The target is a MoaD/ThiS family protein from Thermoprotei, or possibly one domain of such a protein, and the binder is a nanobody. The site combines a strand, parts of two helices and the loops beside them.

Target sequence: MRFCAELLGNLGRSTGGEVCVELEECVEVAEVVGRVLRALGIPLDPEELLVTGEEGEPLPAKVTTCQVGRVRIVRLYRGG

Starting nanobody: QVQLVESGGGLVQAGGSLRLSCAASGATSNIHAMTWFRQAPGKEREFVAAVTIGDGTTTYLPSVKGRFTISRDNAKNTVYLQMSSLKPEDTAVYYCGGGNVLSGRDDSDVDYWGQGTQVTVSS

Predicted structure:
């Protein structure tokens, strides 16, 4: 099965905007997002990201790739 | 405009070795996996091996696992396929591919293709 992540903002500019992963089983979205970040060489912690559905909707904390096939990822700012 | 250029093909006796190279140039920011495919005369193109650019994760066609090794030189934007214990069945045109699908094994997962390099294994 294919799971895709759309990277928004500056993440999108540095990565071409989308990365997909072929998976052989259901995986927690949080785990797959971690794999994507490592595969792209992005040194961000999960706390620094917001992961949503395709329309920006919140997702359950333990949502799996069998429940959603696509997500959006945007970087959260911590300062200010 | 991404260019992928394969090299290293040739004629080799069964049991021999070859190393193929695929150099990527141009606007490569959308390339997150590089893949080798091969196509023998009269057959469909088939997946051989892939490597994830950022973390080096590899996958292989089962029939070549243990004989072929894919690797990457990040400084040169180049991917290699070290082929050992070659068999006549490995005779094919080998194509380098690149794209944004990790762990993909299908032609549709490839955004950019090289022109191919011929490998011929004599018995």
């Amino acid at each position: 099965m294919r799971f895709c992540a759309e990277l928004l903002g500056n993440l999108g500019r540095s990565t071409g905007g989308e990365v997909c992963v072929e998976l052989e089983e259901c995986v927690e979205v949080a785990e797959v997002v971690g794999r994507v970040l490592r595969a792209l060489g992005i040194p961000l912690d999960p706390e620094e990201l917001l992961v949503t559905g395709e329309e920006g909707e919140p997702l359950p904390a333990k949502v799996t790739t069998c429940q959603v096939g696509r997500v959006r990822i945007v970087r959260l700012y911590r300062g200010g | 405009q991404v260019q992928l250029v394969e090299s290293g093909g040739g004629l080799v006796q069964a049991g021999g070795s070859l190393r193929l190279s695929c150099a990527a140039s141009g606007a490569t920011s959308n390339i997150h996996a590089m893949t080798w495919f091969r196509q023998a005369p009269g057959k469909e193109r088939e997946f051989v091996a892939a490597v994830t650019i950022g973390d080096g994760t590899t996958t292989y066609l089962p029939s070549v696992k243990g004989r072929f090794t894919i690797s990457r030189d990040n400084a040169k934007n180049t991917v290699y396929l070290q082929m050992s214990s070659l068999k006549p069945e490995d005779t094919a045109v080998y194509y380098c591919g690149g794209g944004n699908v990790l762990s993909g094994r299908d032609d549709s997962d490839v955004d950019y293709w090289g022109q191919g390099t011929q490998v011929t294994v004599s018995s």

Residues are numbered sequentially along each chain, not by an antibody scheme. All structures and binding effects described here are computed predictions, not measurements.

At the start, the nanobody's CDR3 runs along the target strand from Glu18 to Glu22, and its Asp109 forms a salt bridge with target Arg2. His32 in CDR1 rests against target Thr15, Val19 and Leu40, while CDR2 meets the target helix at Ala39. Each design makes replacements in the incumbent, the best nanobody so far, and is compared with it.

## Design 1: His32

His32Tyr reduces predicted binding. The histidine hydrogen-bonds to the backbone of target Thr15 and packs against Thr15, Val19 and Leu40. With tyrosine, the complex cannot be modelled reliably. The longer ring may not fit where histidine both packs and makes a polar contact. The starting nanobody remains the incumbent.

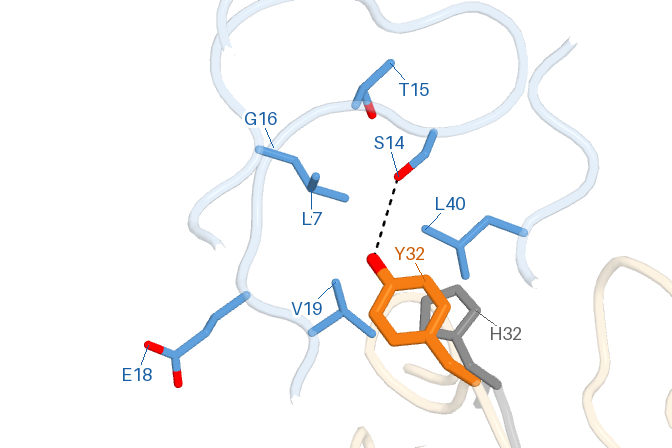
His32Tyr near target Thr15, Val19 and Leu40, with the old side chain gray, the new one orange and target residues blue. In every panel, a dashed line is a polar contact in that particular model; the description keeps to bonds found in a majority of the models.

## Design 2: Gly54 and Ser103

With Gly54Trp/Ser103Ala, predicted binding is greatly reduced. Gly54 makes a backbone-to-backbone hydrogen bond with target Ala39, whereas Ser103 only grazes target Glu22. No dependable pose emerges for the variant. A bulky indole could crowd the close approach to the helix, but the two effects cannot be separated. Neither replacement is kept.

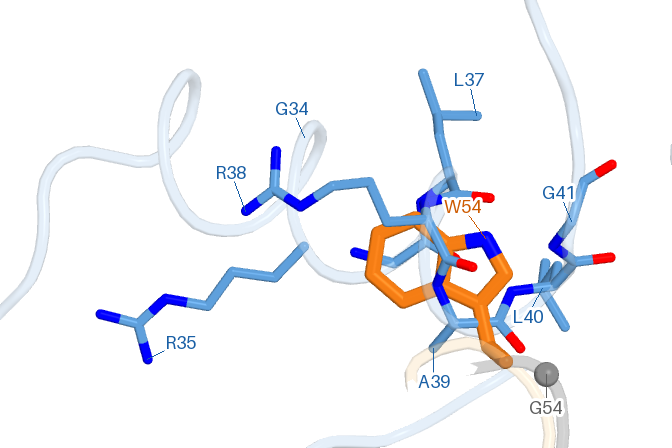
Gly54Trp laid onto the earlier design's pose, near target Arg38, Ala39 and Leu40.

## Design 3: Asn100 and Asp106

Asn100Arg/Asp106Lys improves predicted binding. Asn100 hydrogen-bonds to the backbones of target Glu18 and Cys20. Arginine preserves the Cys20 bond, packs against Glu18 and forms a salt bridge with it, although it also brings positive charge near target Arg2. The nanobody's His32 gains a hydrogen bond to the Glu18 backbone.

Position 106 has no consistent target contact before or after. The new charge pair is a plausible explanation, but neither replacement is tested alone. This design becomes the incumbent.

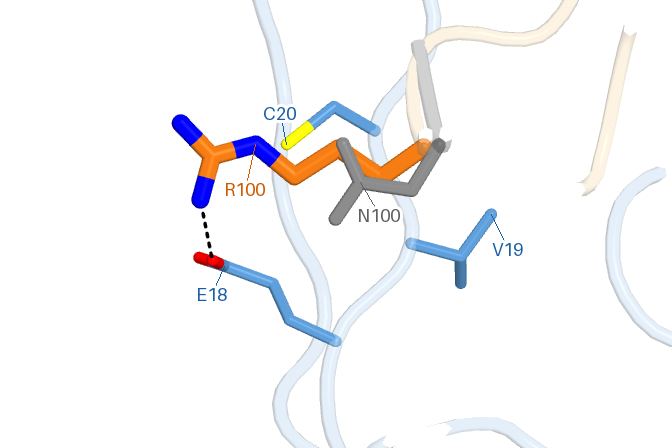
Asn100Arg beside target Glu18, Val19 and Cys20.

## Design 4: Gly104

Gly104Arg sharply reduces predicted binding. The glycine has only marginal contact with target Glu22, and although arginine might seem a natural partner for that acid, the variant has no reliable placement. Glycine may allow a CDR3 conformation or a tight fit that arginine cannot. The incumbent stands.

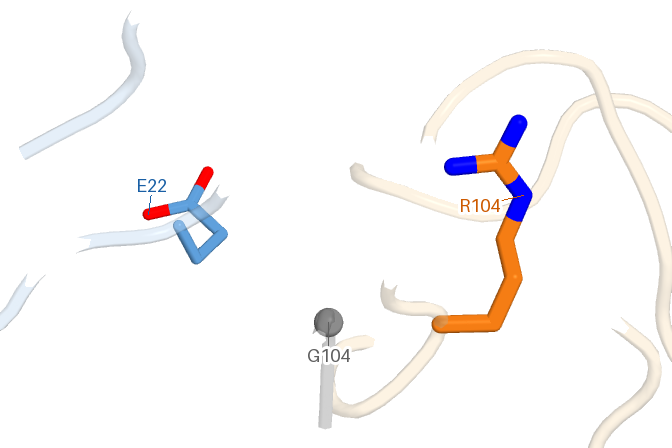
Gly104Arg laid onto the earlier design's pose, near target Glu22.

## Design 5: Ser29, Val101 and Leu102

For Ser29Gln/Val101Phe/Leu102Val, predicted binding is improved. In the incumbent, Val101 packs only against target Cys20; phenylalanine spreads across Arg2, Cys20 and Val21. Val102 gives up leucine's contact with target Val19 but retains the packing on Val21 and Ala39 and the backbone bond to Cys20. Gln29, like serine, just brushes the target around Thr15.

The nanobody's Lys106 now packs against target Glu22 and forms a salt bridge with it. Broader coverage of the strand may help, though this comparison cannot divide the credit. All three replacements carry forward.

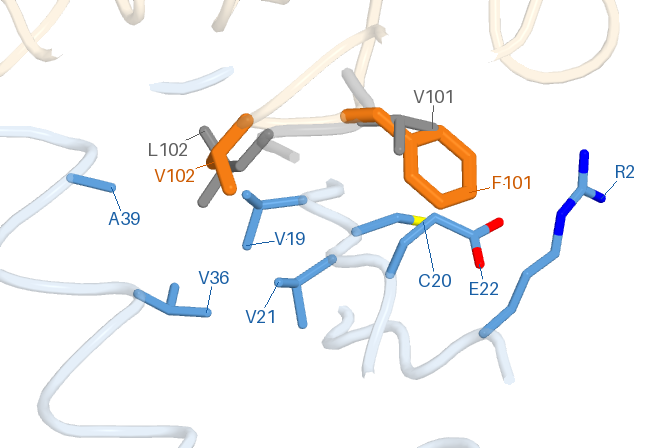
Val101Phe and Leu102Val among target Arg2, Val19, Cys20, Val21 and Ala39.

## Design 6: Ser103

Ser103Asp improves predicted binding. Serine scarcely reaches target Glu22, whereas aspartate hydrogen-bonds to its backbone. Placing one acid near another looks unpromising, but the partner here is the main chain, whose amide can donate a hydrogen bond to a carboxylate. That added bond probably secures this end of the strand, and the design becomes the incumbent.

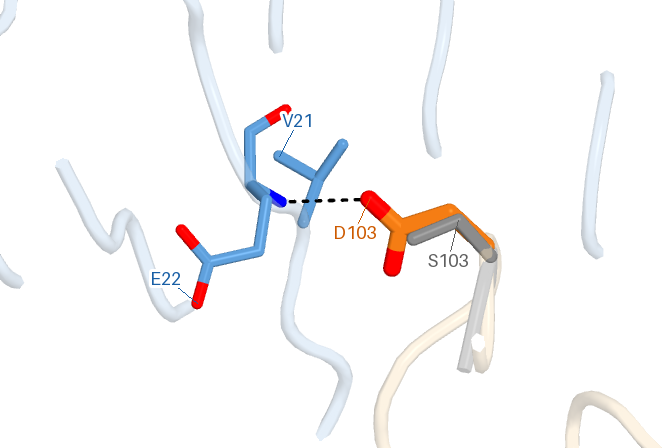
Ser103Asp beside target Val21 and Glu22.

## Design 7: Asp55

Asp55Gly leaves predicted binding much reduced. Glycine retains the backbone bond to target Ala39 but loses aspartate's packing there. The nanobody's Thr52 also stops packing on Ala39, and its Asn30 leaves target Gly16.

Nanobody Ser108 gains a hydrogen bond to target Arg2, and Arg100 no longer sits close to that like charge, but these changes do not compensate. Removing the side chain may loosen CDR2. Asp55 stays.

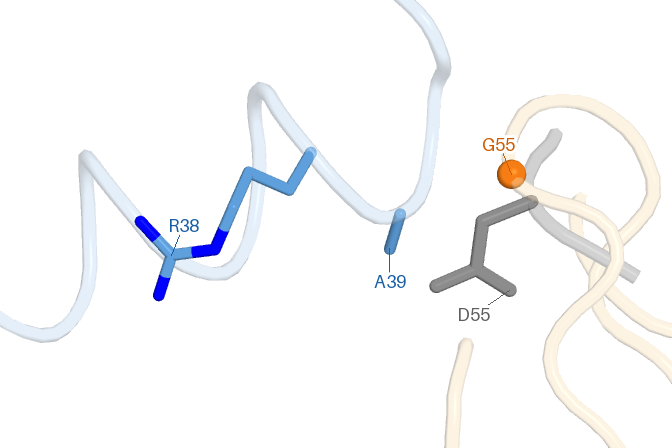
Asp55Gly near target Arg38 and Ala39.

## Design 8: Asp103

After Asp103Tyr, predicted binding is strongly reduced. The ring packs against target Val21 and Ala39, but the hydrogen bond to the Glu22 backbone disappears, as does nanobody Asn30's contact with target Gly16. A well-placed polar bond appears to be worth more here than extra hydrophobic surface. The incumbent is retained.

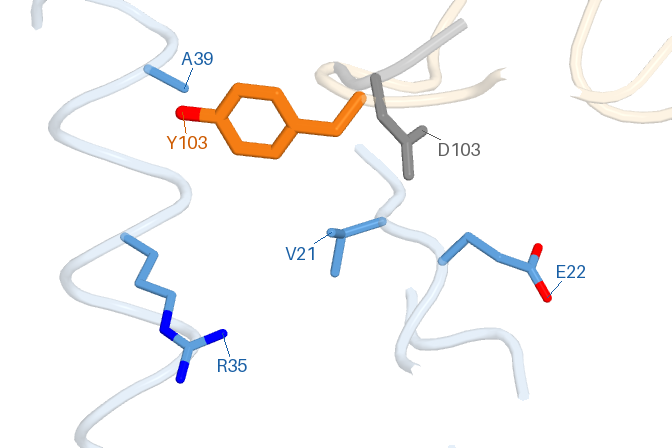
Asp103Tyr among target Val21, Glu22, Arg35 and Ala39.

## Design 9: Gly54 and Val102

Gly54Arg/Val102Ile reduces predicted binding. Isoleucine reproduces valine's contacts with target Cys20, Val21 and Ala39. Arg54 packs against target Leu40, but the backbone bonds from nanobody positions 54 and 55 to Ala39 are lost, along with Thr52's packing. This suggests that arginine unseats CDR2, although a cost from isoleucine cannot be excluded. Both are discarded.

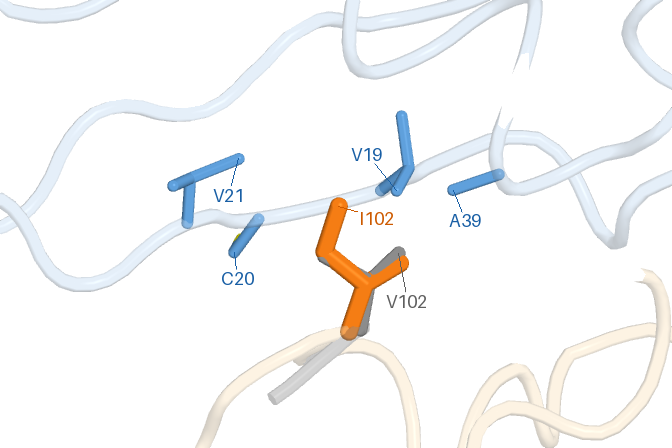
Val102Ile beside target Val19, Cys20, Val21 and Ala39.

## Design 10: Asp109

Asp109Tyr greatly reduces predicted binding. Aspartate forms a salt bridge with target Arg2 while packing against the like-charged Glu22. Tyrosine removes that potential repulsion and hydrogen-bonds to Glu22, but sacrifices the salt bridge.

The pose shifts: nanobody Arg100 loses its packing on target Glu18 and Cys20, and Asp103 loses its bond to the Glu22 backbone. The bridge may therefore help position all of CDR3. Asp109 stays.

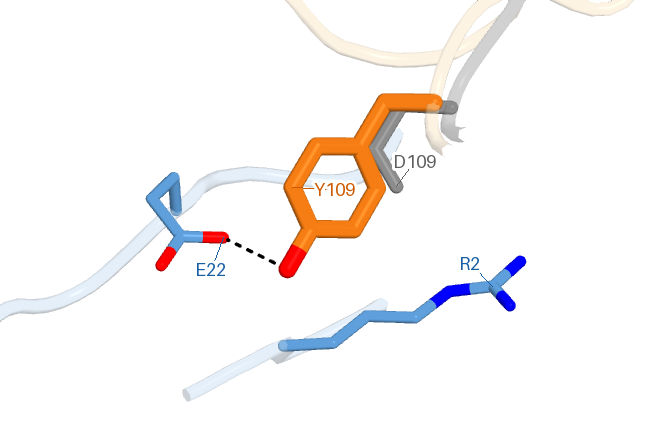
Asp109Tyr near target Arg2 and Glu22.

## Design 11: His32 and Asp109

With His32Lys/Asp109Glu, predicted binding is markedly reduced. Lysine matches histidine's bonds to the backbones of target Thr15 and Glu18, and its packing on Thr15, Val19 and Leu40. Glu109 remains against target Glu22 but does not bridge to Arg2.

Nanobody Asp103 also loses its hydrogen bond, and Asn30 its packing. The contacts point toward position 109, without establishing that Lys32 is harmless. The incumbent holds.

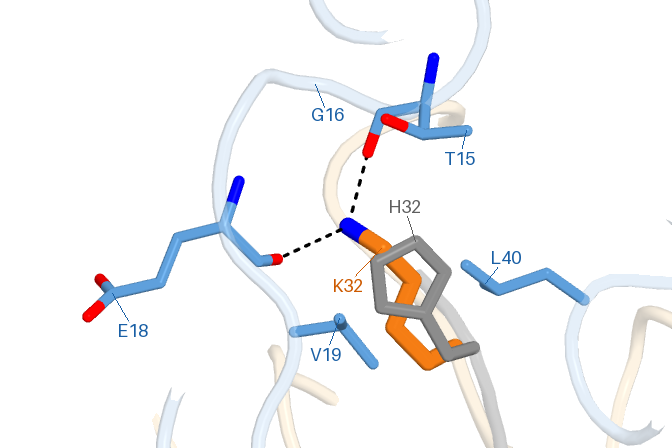
His32Lys near target Thr15, Glu18, Val19 and Leu40.

## Design 12: Asp55 and Phe101

Asp55Met/Phe101Trp gives greatly reduced predicted binding. In the incumbent, Asp55 sits against target Ala39, and Phe101 covers target Arg2 and Cys20 through Glu22. The variant's pose is too uncertain to assign contacts. Either larger side chain could disturb the fit, and neither is adopted.

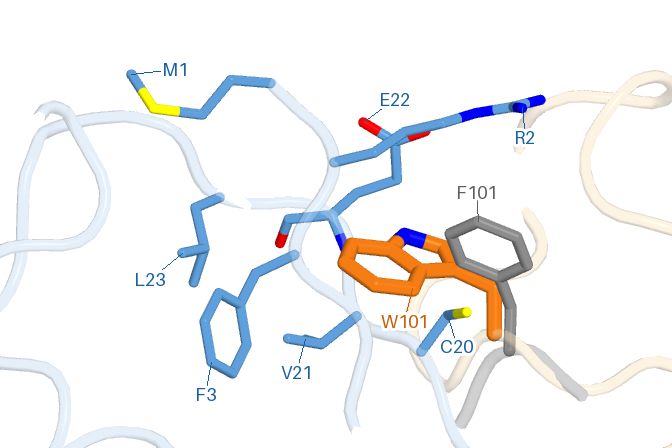
Phe101Trp laid onto the earlier design's pose, near target Arg2, Cys20, Val21 and Glu22.

## Design 13: His32, Phe101 and Asp103

For His32Tyr/Phe101Ile/Asp103Ala, predicted binding is heavily reduced. No trustworthy pose shows what becomes of His32's backbone bonds, Phe101's packing or Asp103's bond to target Glu22. Tyr32 is already unfavorable alone in design 1, isoleucine offers no flat ring, and alanine has no polar side chain. All three may contribute, and the incumbent remains.

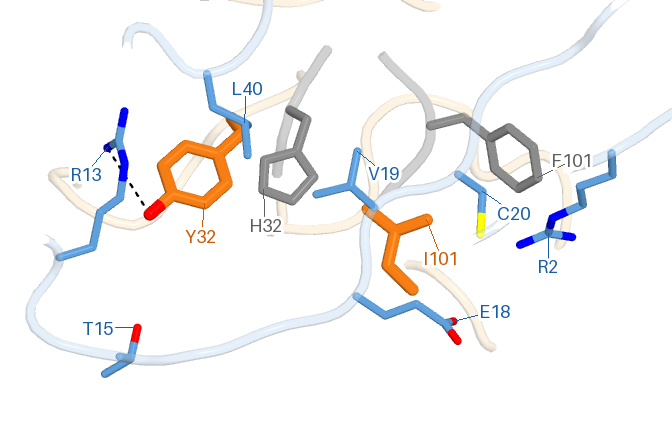
His32Tyr and Phe101Ile near target Arg2, Thr15, Val19, Cys20 and Leu40.

## Design 14: Asp109

Asp109Glu on its own sharply reduces predicted binding. Glutamate loses the salt bridge to target Arg2 and the packing on Glu22, yet stays near Glu22's negative charge. Nanobody Asp103's bond to Glu22 and Ser108's backbone bond to Arg2 also vanish.

The charge is the same, so one extra methylene apparently misplaces the carboxylate. This replacement could by itself account for design 11, and it is not kept.

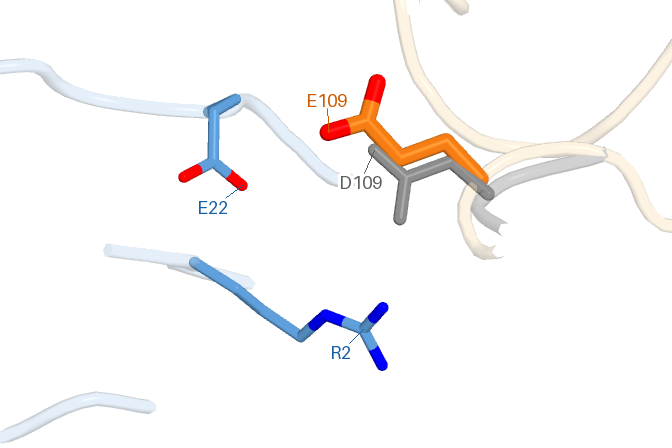
Asp109Glu near target Arg2 and Glu22.

## Design 15: Phe101

Phe101Val, a return to the starting residue, reduces predicted binding. Valine still packs against target Arg2, Cys20 and Val21, but not Glu22, and nanobody Lys106 loses both its packing and its salt bridge there. The ring seems to extend the interface and help Lys106 engage, supporting a role for Phe101 in design 5. Phenylalanine stays.

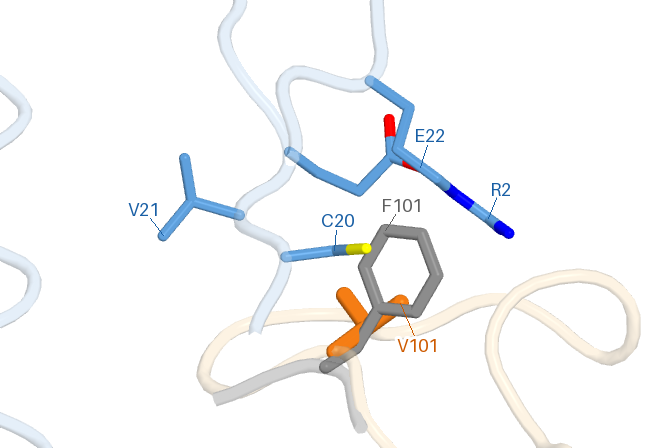
Phe101Val beside target Arg2, Cys20, Val21 and Glu22.

## Design 16: Asp55

With Asp55Ala, predicted binding is reduced, though less severely than with glycine. Alanine preserves both the backbone bond and the packing at target Ala39. However, nanobody Thr52 and Gly54 lose their contacts with Ala39, and Asn30 leaves target Gly16. Aspartate may help organize the surrounding loop, a role that a methyl group only partly fills. The incumbent stands.

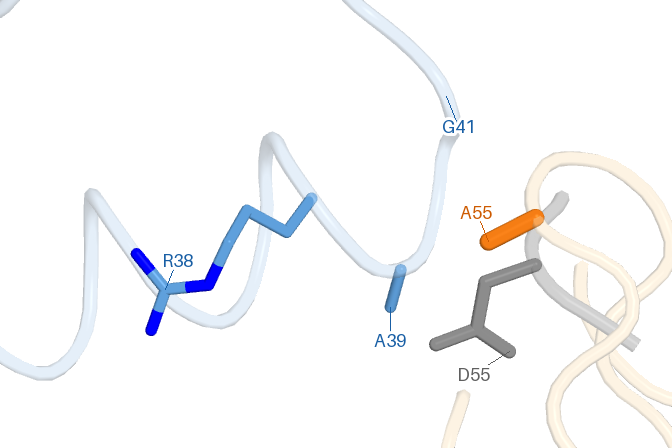
Asp55Ala near target Arg38, Ala39 and Gly41.

## Design 17: Asn30, Phe101 and Asp103

Asn30Leu/Phe101Leu/Asp103Glu greatly reduces predicted binding. The original residues pack on target Gly16, cover the strand and bond to the Glu22 backbone, respectively. The variant cannot be placed with confidence, so contacts do not reveal which replacement is responsible. None carries forward.

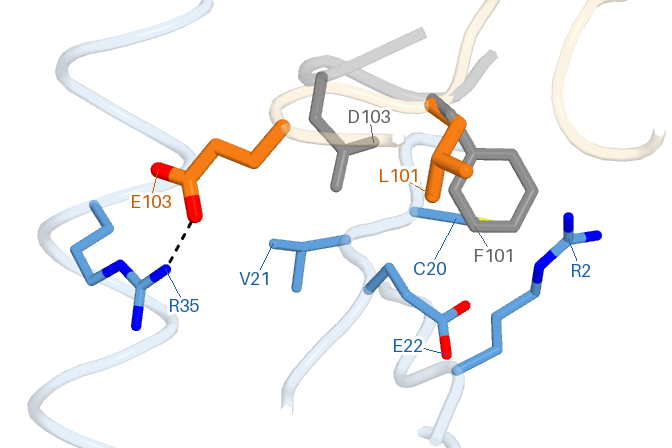
Phe101Leu and Asp103Glu near target Arg2, Cys20, Val21 and Glu22.

## What the predictions favor

The best nanobody is design 6, which carries Ser29Gln/Asn100Arg/Val101Phe/Leu102Val/Ser103Asp/Asp106Lys. Its predicted binding is greatly improved over the start, and its interface is modelled with confidence.

Final nanobody: QVQLVESGGGLVQAGGSLRLSCAASGATQNIHAMTWFRQAPGKEREFVAAVTIGDGTTTYLPSVKGRFTISRDNAKNTVYLQMSSLKPEDTAVYYCGGGRFVDGRKDSDVDYWGQGTQVTVSS

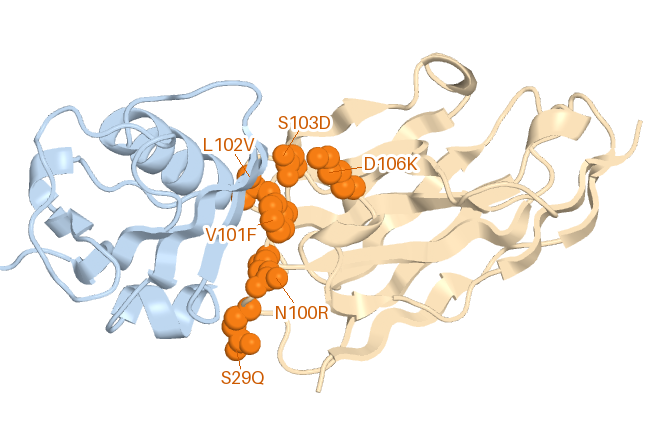
The final complex, with the target pale blue, the nanobody pale orange and side chains that differ from the start as orange spheres.

The predictions favor a CDR3 that pairs with the target strand through backbone bonds from positions 100 and 102 to Cys20. Single replacements support a phenyl ring at 101 and short acids at 103 and 109, facing the target's Glu22 backbone and Arg2, respectively. Arg100 and Lys106 complement target Glu18 and Glu22, and the compact, hydrophobic Val102 meets target Val21 and Ala39, though these three are never tested individually.

Elsewhere, the models favor keeping nanobody His32 against target Thr15, Val19 and Leu40, and Thr52, Gly54 and Asp55 around target Ala39. They argue against tyrosine at 32, 103 or 109, arginine at 104, trimming Asp55 and, less certainly, bulk at 54. At 109, even a slightly longer acid is disfavored: this target appears to need the matching charge at the matching distance.